Scientist: The target is an RCK C-terminal domain-containing protein, possibly just one domain of it: MLIKLTEVCNNNAVTSRQTFLLREIFINPHQVVMIREDFRLKELNESGMIKEGLSPDHRFSKLTINRGQSGAEIVVVGDPTTIEEILQGSGPQLLRG

The starting design is an antibody Fv: VH: QVQLQESGPGLVKPSETLSLTCTVSGFSINDKFWHWVRQAPGKGLEWLGVIDYEGISRYNTPFTSRLTISVDTSKNQFSLKLSSVTAADTAVYYCARDEDINLPHWGQGTLVTVSS VL: EIVLTQSPDFQSVTPKEKVTITCRASQSISKYLHWYQQKPDQSPKLLIKHASTLVSGIPSRFSGSGSGTDFTLTINSLEAEDAATYYCQQSYLAPYTFGQGTKLEIK

Predicted starting complex, target first:
Amino acid sequence: MLIKLTEVCNNNAVTSRQTFLLREIFINPHQVVMIREDFRLKELNESGMIKEGLSPDHRFSKLTINRGQSGAEIVVVGDPTTIEEILQGSGPQLLRG
Amino acid sequence: QVQLQESGPGLVKPSETLSLTCTVSGFSINDKFWHWVRQAPGKGLEWLGVIDYEGISRYNTPFTSRLTISVDTSKNQFSLKLSSVTAADTAVYYCARDEDINLPHWGQGTLVTVSS
Amino acid sequence: EIVLTQSPDFQSVTPKEKVTITCRASQSISKYLHWYQQKPDQSPKLLIKHASTLVSGIPSRFSGSGSGTDFTLTINSLEAEDAATYYCQQSYLAPYTFGQGTKLEIK
């Protein structure tokens, strides 16, 4: 089962016109190895760098995704506790305790 | 203390490019976020845009096609270019330093007049 | 875009009196509202950040209150050097916007 999150990504433009965007992403929760807060994105959001616009109250999480030999990192909207709860709530194996 | 000072030509002809530089002293530009704000004579304040030390920037919507903000960390400066100016762009231009999503540090301002 | 409307536009005030300036936002901006003072031919000076936090070095006669859509700047005993134009500014959502200003004059 994949979990829908809101990813923060950049448009790969030249530096002076670089913009961050929001898009949907679907994540396999079993492949998430680490969740930590992304304070850099919090600062960027507070300064208006996300095109869609989010209030300064929003927090962001960096997820490390295990894809075999190499990991990938993504940044999503939501604090680490909220993201962990979302990933657990959609992972029925965690309920077998 | 952090000090910011705007510099550039005070007179610009219509259709040309307005170009200003903000020189930052007493603090490194490799930190925080750096804004441009303007004020037409007798009018209120208008936010133009922001840039960080990596060159990531955001512009106010009416200016996205005409405005470029850039940063030069080696000179501890950031700059503004506004193309295709008209008389409506006559204003005092301020640079400012963002701290905790408010603007505690402003330059002295420089008047730019757009006139033939 | 979030519009900030200040009231009044102008006020002529006797020294030592209490002055109240209001700022109304077109939508909730939580506490992301800041107050600036601007004297003639000078740059704006930050007085109050985050609705109610007094900036270091600003006299304690200045205070701010409010949240959501309605905000107030108060000067509890006006002094002659307080003659200036006052602006509110929101940092809740880009584009960041300022109120139209409130000019205070001394009688």
């Amino acid at each position: 089962m994949l979990i829908k999150l809101t990813e923060v990504c950049n448009n790969n433009a030249v530096t002076s016109r670089q913009t961050f965007l929001l898009r949907e992403i679907f994540i396999n929760p079993h492949q998430v190895v680490m969740i930590r807060e992304d304070f850099r994105l919090k600062e960027l959001n507070e300064s208006g760098m996300i095109k869609e616009g989010l209030s300064p109250d929003h927090r962001f999480s960096k997820l490390t995704i295990n894809r075999g030999q190499s990991g990938a990192e993504i940044v999503v909207v939501g604090d680490p506790t909220t993201i962990e709860e979302i990933l657990q709530g959609s992972g029925p194996q965690l309920l077998r305790g | 203390q952090v000090q910011l000072q705007e510099s550039g030509p005070g007179l610009v002809k219509p259709s040309e490019t307005l170009s200003l530089t903000c020189t930052v002293s007493g603090f490194s530009i490799n930190d925080k976020f750096w804004h441009w704000v303007r004020q037409a004579p007798g009018k209120g304040l208008e936010w133009l845009g922001v840039i960080d030390y990596e060159g990531i920037s955001r512009y106010n919507t009416p200016f996205t096609s005409r405005l470029t903000i850039s940063v030069d960390t080696s000179k501890n400066q950031f700059s503004l270019k506004l193309s295709s100016v008209t008389a409506a762009d006559t204003a005092v231009y301020y640079c400012a330093r963002d701290e905790d999503i408010n603007l505690p540090h402003w330059g002295q301002g420089t008047l730019v007049t757009v006139s033939s | 875009e979030i519009v900030l409307t200040q009231s009044p536009d102008f006020q002529s005030v006797t020294p030592k009196e209490k002055v109240t300036i209001t700022c109304r936002a077109s939508q909730s901006i939580s506490k992301y509202l800041h107050w600036y003072q601007q004297k003639p031919d000078q740059s704006p000076k930050l007085l109050i950040k985050h609705a109610s936090t007094l900036v270091s070095g600003i006299p304690s006669r200045f205070s701010g209150s409010g949240s959501g859509t309605d905000f107030t700047l108060t000067i509890n005993s006006l002094e002659a050097e307080d003659a200036a134009t006052y602006y509110c500014q929101q940092s809740y959502l880009a584009p960041y916007t300022f109120g139209q200003g409130t000019k205070l004059e001394i009688k």

How does it sit?

Colleague: Every structure and effect here comes from computing and comparing interfaces, not from measurement. Numbering is sequential along each chain; HC and LC mark the binder's heavy and light chains, and unmarked residues are the target's.

HC Phe33 lies against Glu43, Leu44, Ser47 and Met49. The second HC binding loop forms salt bridges with Arg40 and, with nearby framework, holds Ser16 and Arg17. The LC loops follow the stretch from Glu46 to Asp57. This is our working design until a mutant improves on it.

Scientist: HC Ser57 hydrogen-bonds to the Ser16 backbone, LC Tyr92 rests on Ser55 and Pro56, and LC Leu93 on Gly53 and Leu54. Is HC p.Ser57Thr with LC p.Tyr92Phe and LC p.Leu93Asp predicted to bind better?

Colleague: No, predicted worse, with no reliable pose. Putting a charge where leucine packed may be costly, but the mutations aren't separated.

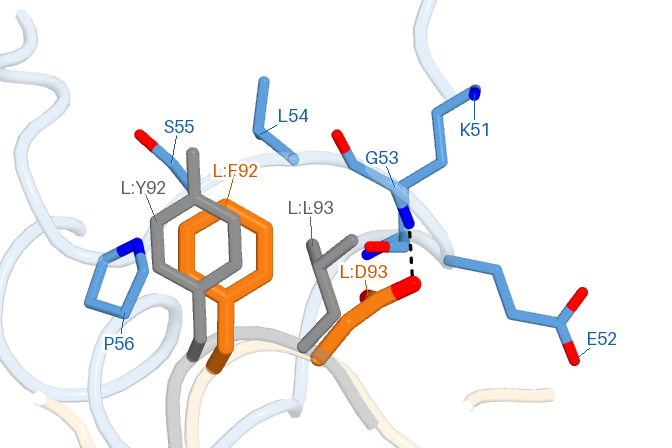
LC p.Leu93Asp and LC p.Tyr92Phe near target Gly53 to Pro56, with old side chains gray, new ones orange and target residues blue. Here and below, any dashes link polar atoms that lie close in one sampled model; some don't hold up in repeat predictions, and the text doesn't count them.

Scientist: HC Tyr53 leans on Arg40, and HC Ile101 on Glu46 and Pro56. Any binding penalty from HC p.Tyr53Thr and HC p.Ile101Met, plus LC p.Leu93Ile beside Leu54?

Colleague: Yes, a predicted penalty. The binder's placement is uncertain, so contacts can't explain it.

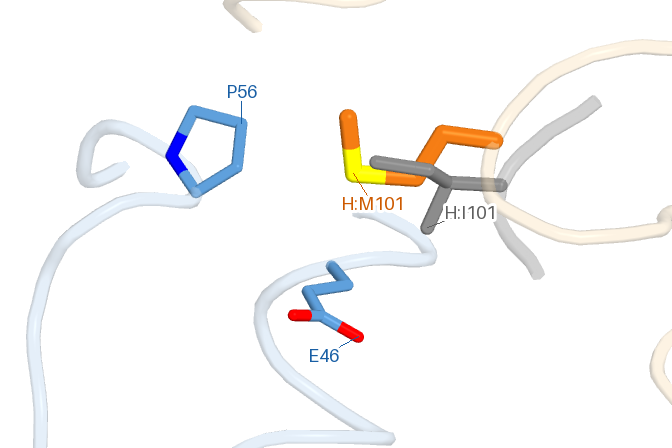
HC p.Ile101Met with target Glu46 and Pro56.

Scientist: LC Tyr96 touches Ser47 and hydrogen-bonds to the backbone of Glu46, Ser47 and Gly48. Evaluate the effect of LC p.Tyr96Thr on affinity.

Colleague: Predicted affinity decreases. No dependable pose emerges, but threonine is probably too small to fill the space an aromatic ring occupies at this helix end.

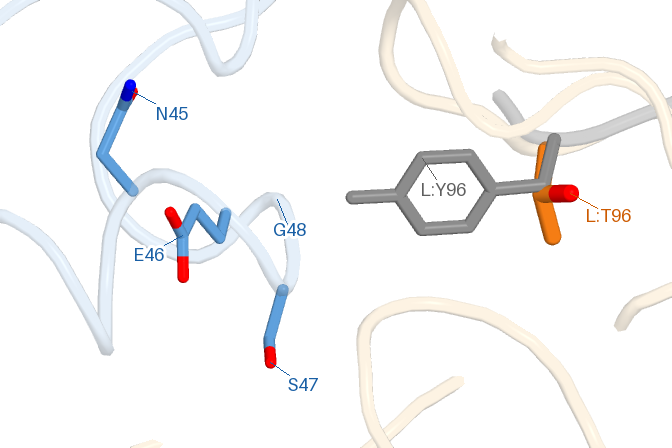
LC p.Tyr96Thr with target Asn45 to Gly48.

Scientist: HC Arg58 hydrogen-bonds to the Gly48 and Ile50 backbone, while LC Ser91 grazes Pro56. Do HC p.Arg58Leu and LC p.Ser91Trp, with HC p.Tyr53Gln beside Arg40, make a better binder?

Colleague: No, predicted worse, and the new contacts are unclear. Leucine's side chain cannot donate arginine's hydrogen bonds, which may contribute.

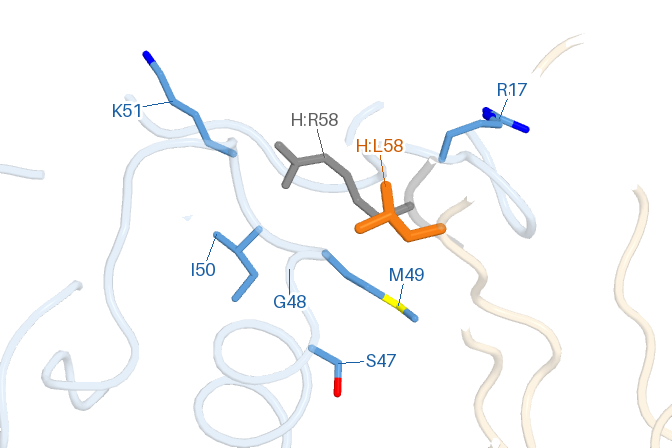
HC p.Arg58Leu with target Gly48, Met49 and Ile50.

Scientist: Any penalty from LC p.Leu93Gln alone, where leucine covers Gly53 and Leu54?

Colleague: Yes, a computed penalty, without a settled pose. This patch of loop seems to prefer leucine's nonpolar shape to a polar amide.

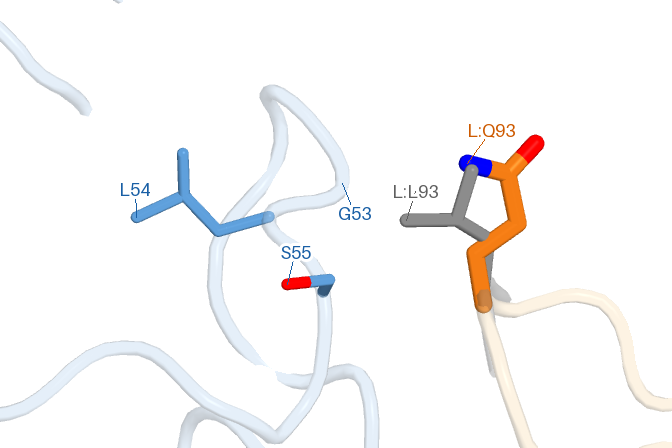
LC p.Leu93Gln with target Gly53, Leu54 and Ser55.

Scientist: HC Tyr53 meets Arg40, HC Gly55 skims Thr15 and Ser16, and LC Tyr32 lies on Pro56 and hydrogen-bonds to Asp57. How do HC p.Tyr53His, HC p.Gly55Pro and LC p.Tyr32Leu affect affinity?

Colleague: It is predicted to fall, and the arrangement is unresolved. Proline could strain the binder's loop, and leucine lacks a hydroxyl for Asp57.

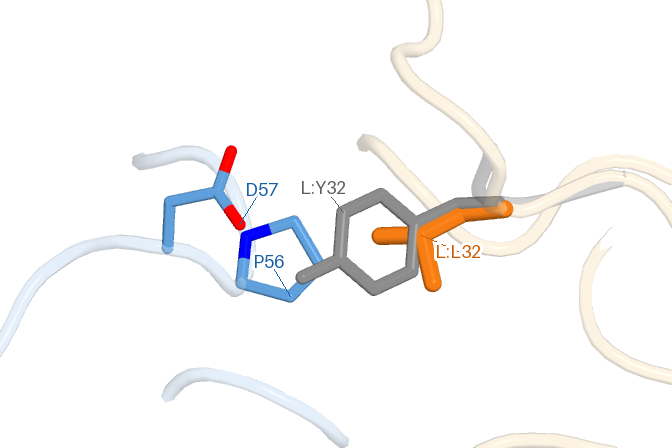
LC p.Tyr32Leu overlaid on the working design's pose, by target Pro56 and Asp57.

Scientist: HC Tyr59 contacts Ser16 and Arg17, HC Asp98 only brushes Ser47, and LC Tyr96 bonds to the backbone there. Is HC p.Tyr59Gly with HC p.Asp98Ser and LC p.Tyr96Leu the better binder?

Colleague: No, predicted worse. Losing two aromatic rings is a plausible cause, though there is no trustworthy pose to support that.

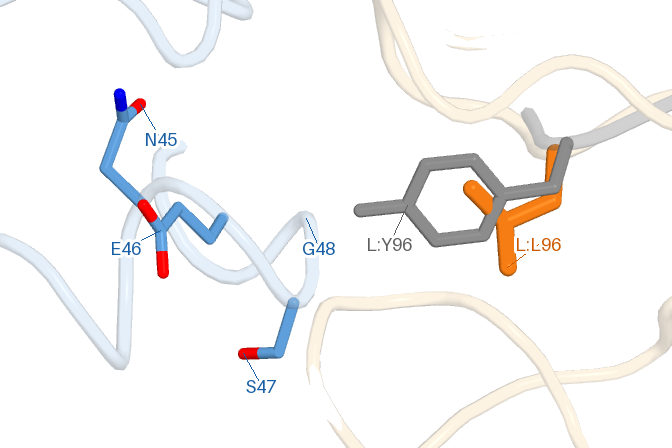
LC p.Tyr96Leu with target Asn45 to Gly48.

Scientist: HC Phe33 nestles among Glu43, Leu44, Ser47 and Met49. Any binding penalty from HC p.Phe33Ser?

Colleague: Yes, a penalty is expected. The geometry is uncertain, but small, polar serine probably leaves the greasy Leu44 and Met49 patch uncovered.

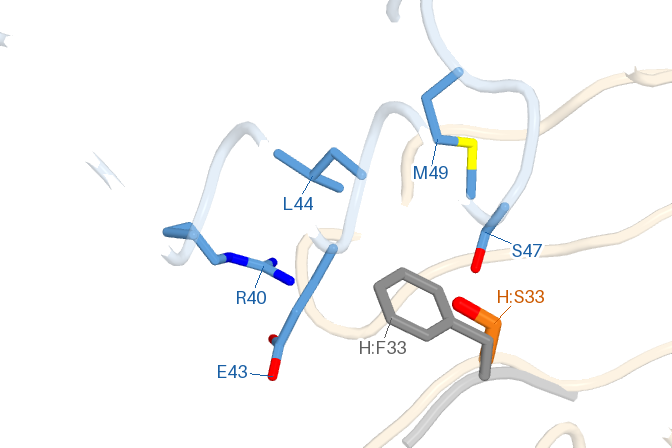
HC p.Phe33Ser overlaid on the working design's pose, by target Glu43, Leu44, Ser47 and Met49.

Scientist: Evaluate HC p.Arg58Glu, replacing the arginine that lies along Gly48 and Met49 and bonds to the target's backbone.

Colleague: Modelled affinity decreases, with no clear placement. Backbone carbonyls need hydrogen-bond donors, so glutamate, an acceptor, is probably a poor partner.

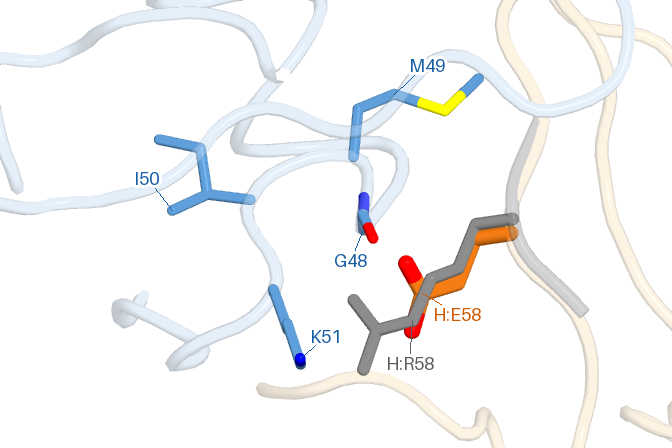
HC p.Arg58Glu overlaid on the working design's pose, by target Gly48 to Lys51.

Scientist: HC Asp52 forms a salt bridge with Arg40. Is the HC p.Asp52Trp mutant predicted to bind better?

Colleague: No, predicted worse. Its contacts can't be assigned, but tryptophan removes the charge pairing and may crowd the site too.

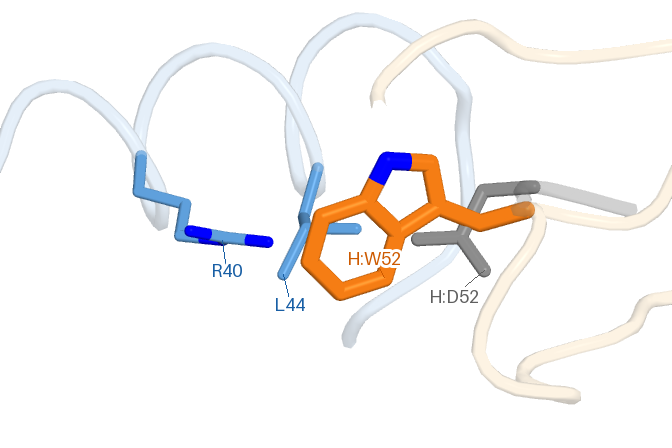
HC p.Asp52Trp with target Arg40 and Leu44.

Scientist: LC Ser30 scarcely reaches Asp57, LC Tyr32 bonds to it, and HC Arg58 holds the Gly48 and Ile50 backbone. Any penalty from HC p.Arg58Met, LC p.Ser30Tyr and LC p.Tyr32Arg?

Colleague: Yes, a predicted one, with the pose in doubt. Arginine could in principle pair with Asp57, but lost ring packing and backbone bonds may matter more.

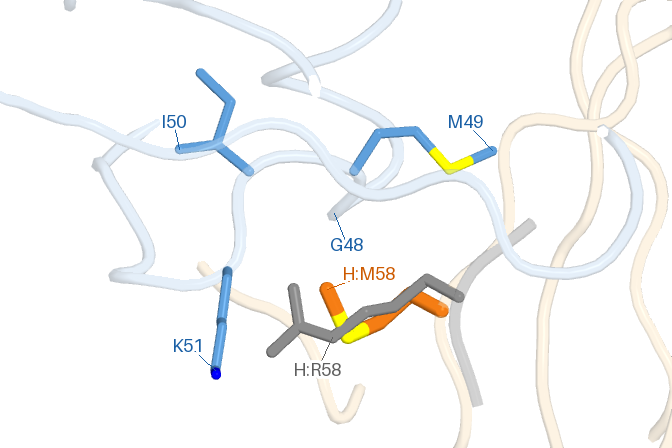
HC p.Arg58Met overlaid on the working design's pose, by target Gly48 to Lys51.

Scientist: Evaluate HC p.Tyr53Lys, HC p.Tyr59Glu and LC p.Tyr92Asn, whose tyrosines lie against Arg40, Arg17 and Pro56 respectively.

Colleague: Computed affinity drops, and no convincing pose forms. Lysine near Arg40 might be repelled, and all three rings are gone, so the blame can't be placed.

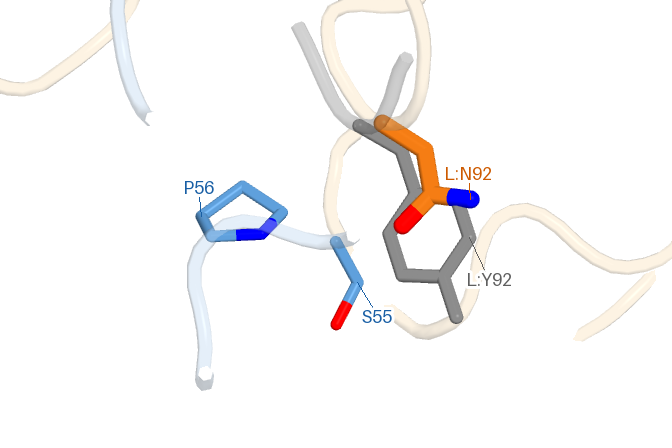
LC p.Tyr92Asn with target Ser55 and Pro56.

Scientist: HC Asp98 makes only glancing contact with Ser47. Is the HC p.Asp98Gln mutant predicted to be the better binder?

Colleague: Yes, predicted far better, and it replaces the start as the working design. HC Gln98 hydrogen-bonds to Ser47. Elsewhere, HC Ile56 now packs against Gln18, and HC Ser57 pairs with Gln18 backbone to backbone. The longer, neutral side chain probably reaches Ser47 without burying a charge near Glu46, letting the wider interface settle.

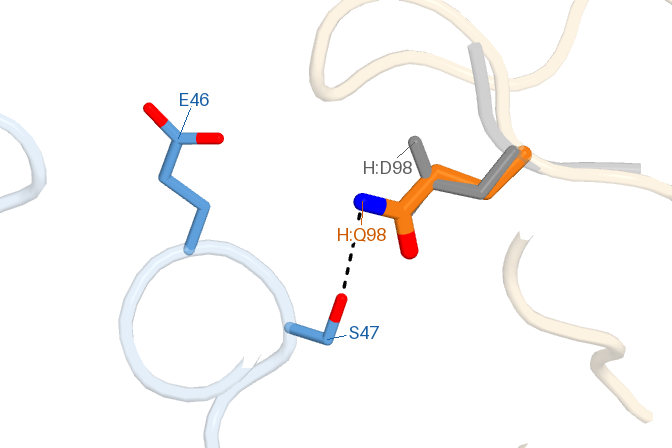
HC p.Asp98Gln with target Glu46 and Ser47.

Scientist: HC Phe33 covers Leu44 and Met49, HC Tyr53 meets Arg40, and LC Ala94 lightly contacts Gly48. Any penalty from HC p.Phe33Lys, HC p.Tyr53Asp and LC p.Ala94Gln?

Colleague: Yes, a modelled penalty, and the binder sits differently. HC Lys33 forms a salt bridge with Asp57, HC Asp53 has no consistent partner, and LC Gln94 bonds backbone to backbone with Gly53 while touching Ser55 and Pro56. These contacts apparently don't make up for leaving the original arrangement.

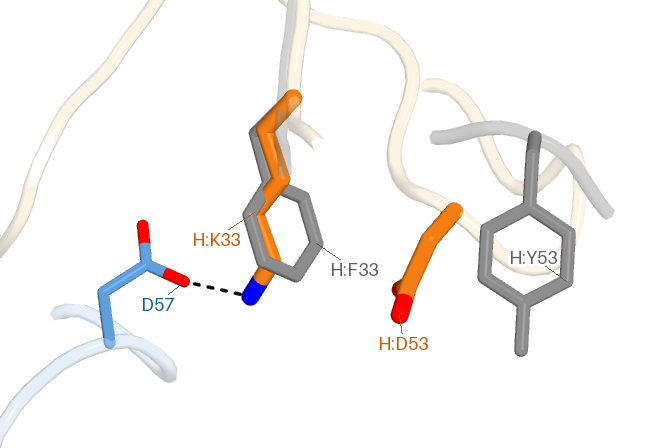
HC p.Phe33Lys and HC p.Tyr53Asp with target Asp57, the old binder overlaid on the new pose.

Scientist: HC Gly55 skims Thr15 through Gln18, LC Tyr92 rests on Ser55 and Pro56, and LC Tyr96 bonds to the backbone around Ser47. Evaluate HC p.Gly55Tyr with LC p.Tyr92Leu and LC p.Tyr96Asn.

Colleague: Predicted affinity decreases sharply, leaving no credible pose. Tyrosine may not fit where glycine sat, while the LC gives up two broad packing surfaces.

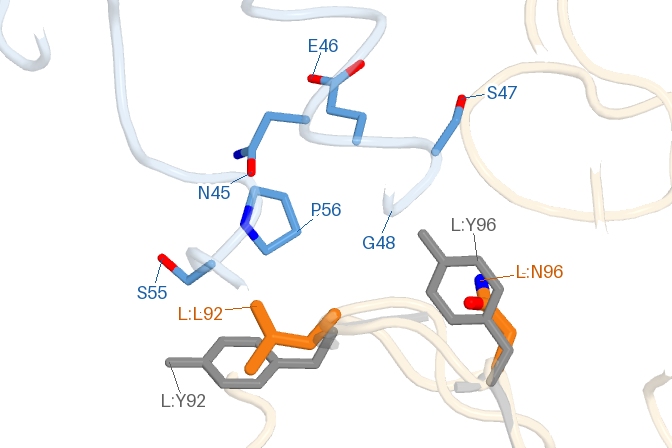
LC p.Tyr92Leu and LC p.Tyr96Asn overlaid on the working design's pose, by target Glu46 to Gly48, Ser55 and Pro56.

Scientist: HC Lys32 has no stable target contact, HC Ile101 touches Glu46 and Pro56, and LC Tyr96 has those backbone bonds. Is HC p.Lys32Gly with HC p.Ile101Thr and LC p.Tyr96Trp the better binder?

Colleague: Yes, predicted better, so all three join the working design. HC Gly32 still has no steady partner, HC Thr101 keeps isoleucine's contacts, and LC Trp96 only grazes Glu46 and Ser47, without tyrosine's hydrogen bonds. HC Gln98 gains packing against Ser47, but HC Tyr53 leaves Arg40 and HC Asp100 approaches the similarly charged Glu46. These contacts don't readily explain the gain, and no single mutation can take the credit.

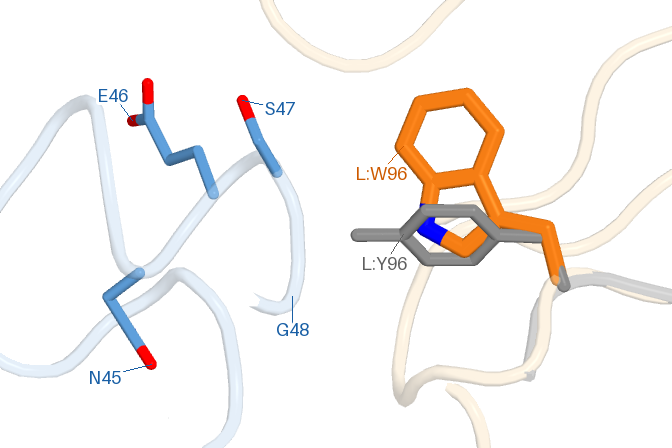
LC p.Tyr96Trp with target Asn45 to Gly48.

Scientist: HC Asp52 and HC Glu54 both pair with Arg40, and HC Phe33 covers Leu44 and Met49. Any penalty from HC p.Phe33Asn, HC p.Asp52Gln and HC p.Glu54Gly?

Colleague: Yes, a large predicted penalty, with no reliable placement. Removing both salt bridges and the ring probably strips away much of the hold on the target's helix.

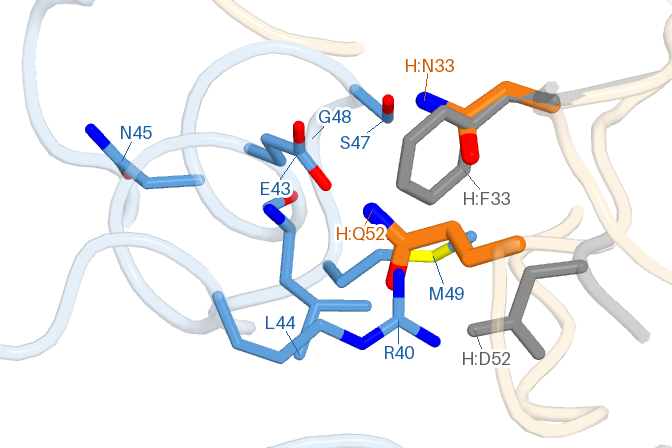
HC p.Phe33Asn and HC p.Asp52Gln overlaid on the working design's pose, by target Arg40, Leu44 and Met49.

Scientist: HC Phe33 lies on that helix, HC Gln98 bonds to Ser47, and LC Tyr92 meets Ser55 and Pro56. Evaluate HC p.Phe33Tyr, HC p.Gln98His and LC p.Tyr92Met.

Colleague: Expected affinity falls steeply, and the new contacts are uncertain. An added hydroxyl might crowd the helix, or histidine might miss glutamine's bond, but neither is tested alone.

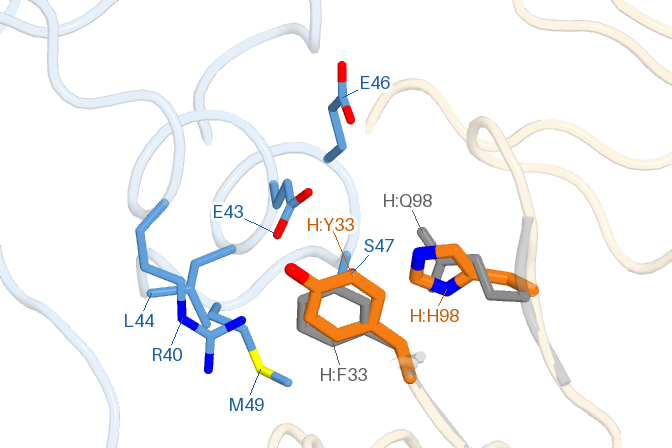
HC p.Phe33Tyr and HC p.Gln98His overlaid on the working design's pose, by target Glu43, Leu44, Ser47 and Met49.

Scientist: Which design comes out best overall?

Colleague: The one carrying HC p.Lys32Gly, HC p.Asp98Gln, HC p.Ile101Thr and LC p.Tyr96Trp. It is predicted to bind far better than the start, with moderate confidence in its interface: VH: QVQLQESGPGLVKPSETLSLTCTVSGFSINDGFWHWVRQAPGKGLEWLGVIDYEGISRYNTPFTSRLTISVDTSKNQFSLKLSSVTAADTAVYYCARQEDTNLPHWGQGTLVTVSS VL: EIVLTQSPDFQSVTPKEKVTITCRASQSISKYLHWYQQKPDQSPKLLIKHASTLVSGIPSRFSGSGSGTDFTLTINSLEAEDAATYYCQQSYLAPWTFGQGTKLEIK

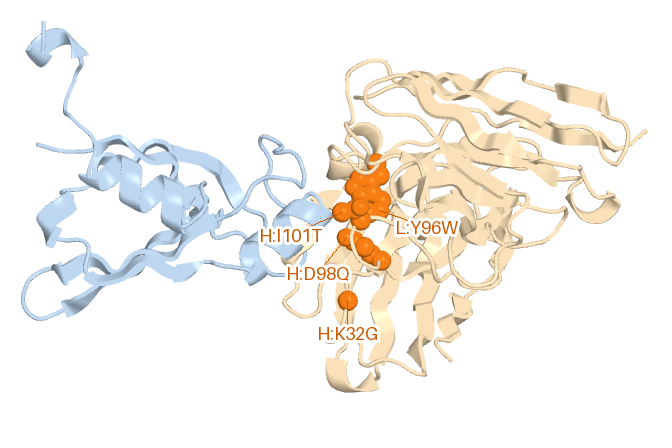
The whole final complex, target pale blue and binder pale orange, with side chains that differ from the start as orange spheres.

Scientist: So what does this target want from a binder?

Colleague: The predictions most clearly favor glutamine at HC 98, a neutral hydrogen-bonding side chain long enough to reach Ser47. They also favor phenylalanine at HC 33 over Leu44 and Met49, an acid at HC 52 for Arg40, arginine at HC 58 for the Gly48 and Ile50 backbone, and leucine at LC 93 against Gly53 and Leu54. LC 96 appears to need a large aromatic ring more than tyrosine's particular hydrogen bonds.

Other preferences rest only on modelled contacts or combined mutations. These include HC Glu54 at Arg40, nonpolar HC Val50 and HC Ile56 on Met49, and HC Gly55, HC Ser57, HC Tyr59 and nearby framework along Ser16 to Gln18. The same goes for the tyrosines at LC 32 and LC 92 around Pro56.

The predictions argue against shrinking the rings at HC 33 and LC 96, putting polar groups on the nonpolar contacts, removing the acidic partners of Arg40, or reversing the charge at HC 58.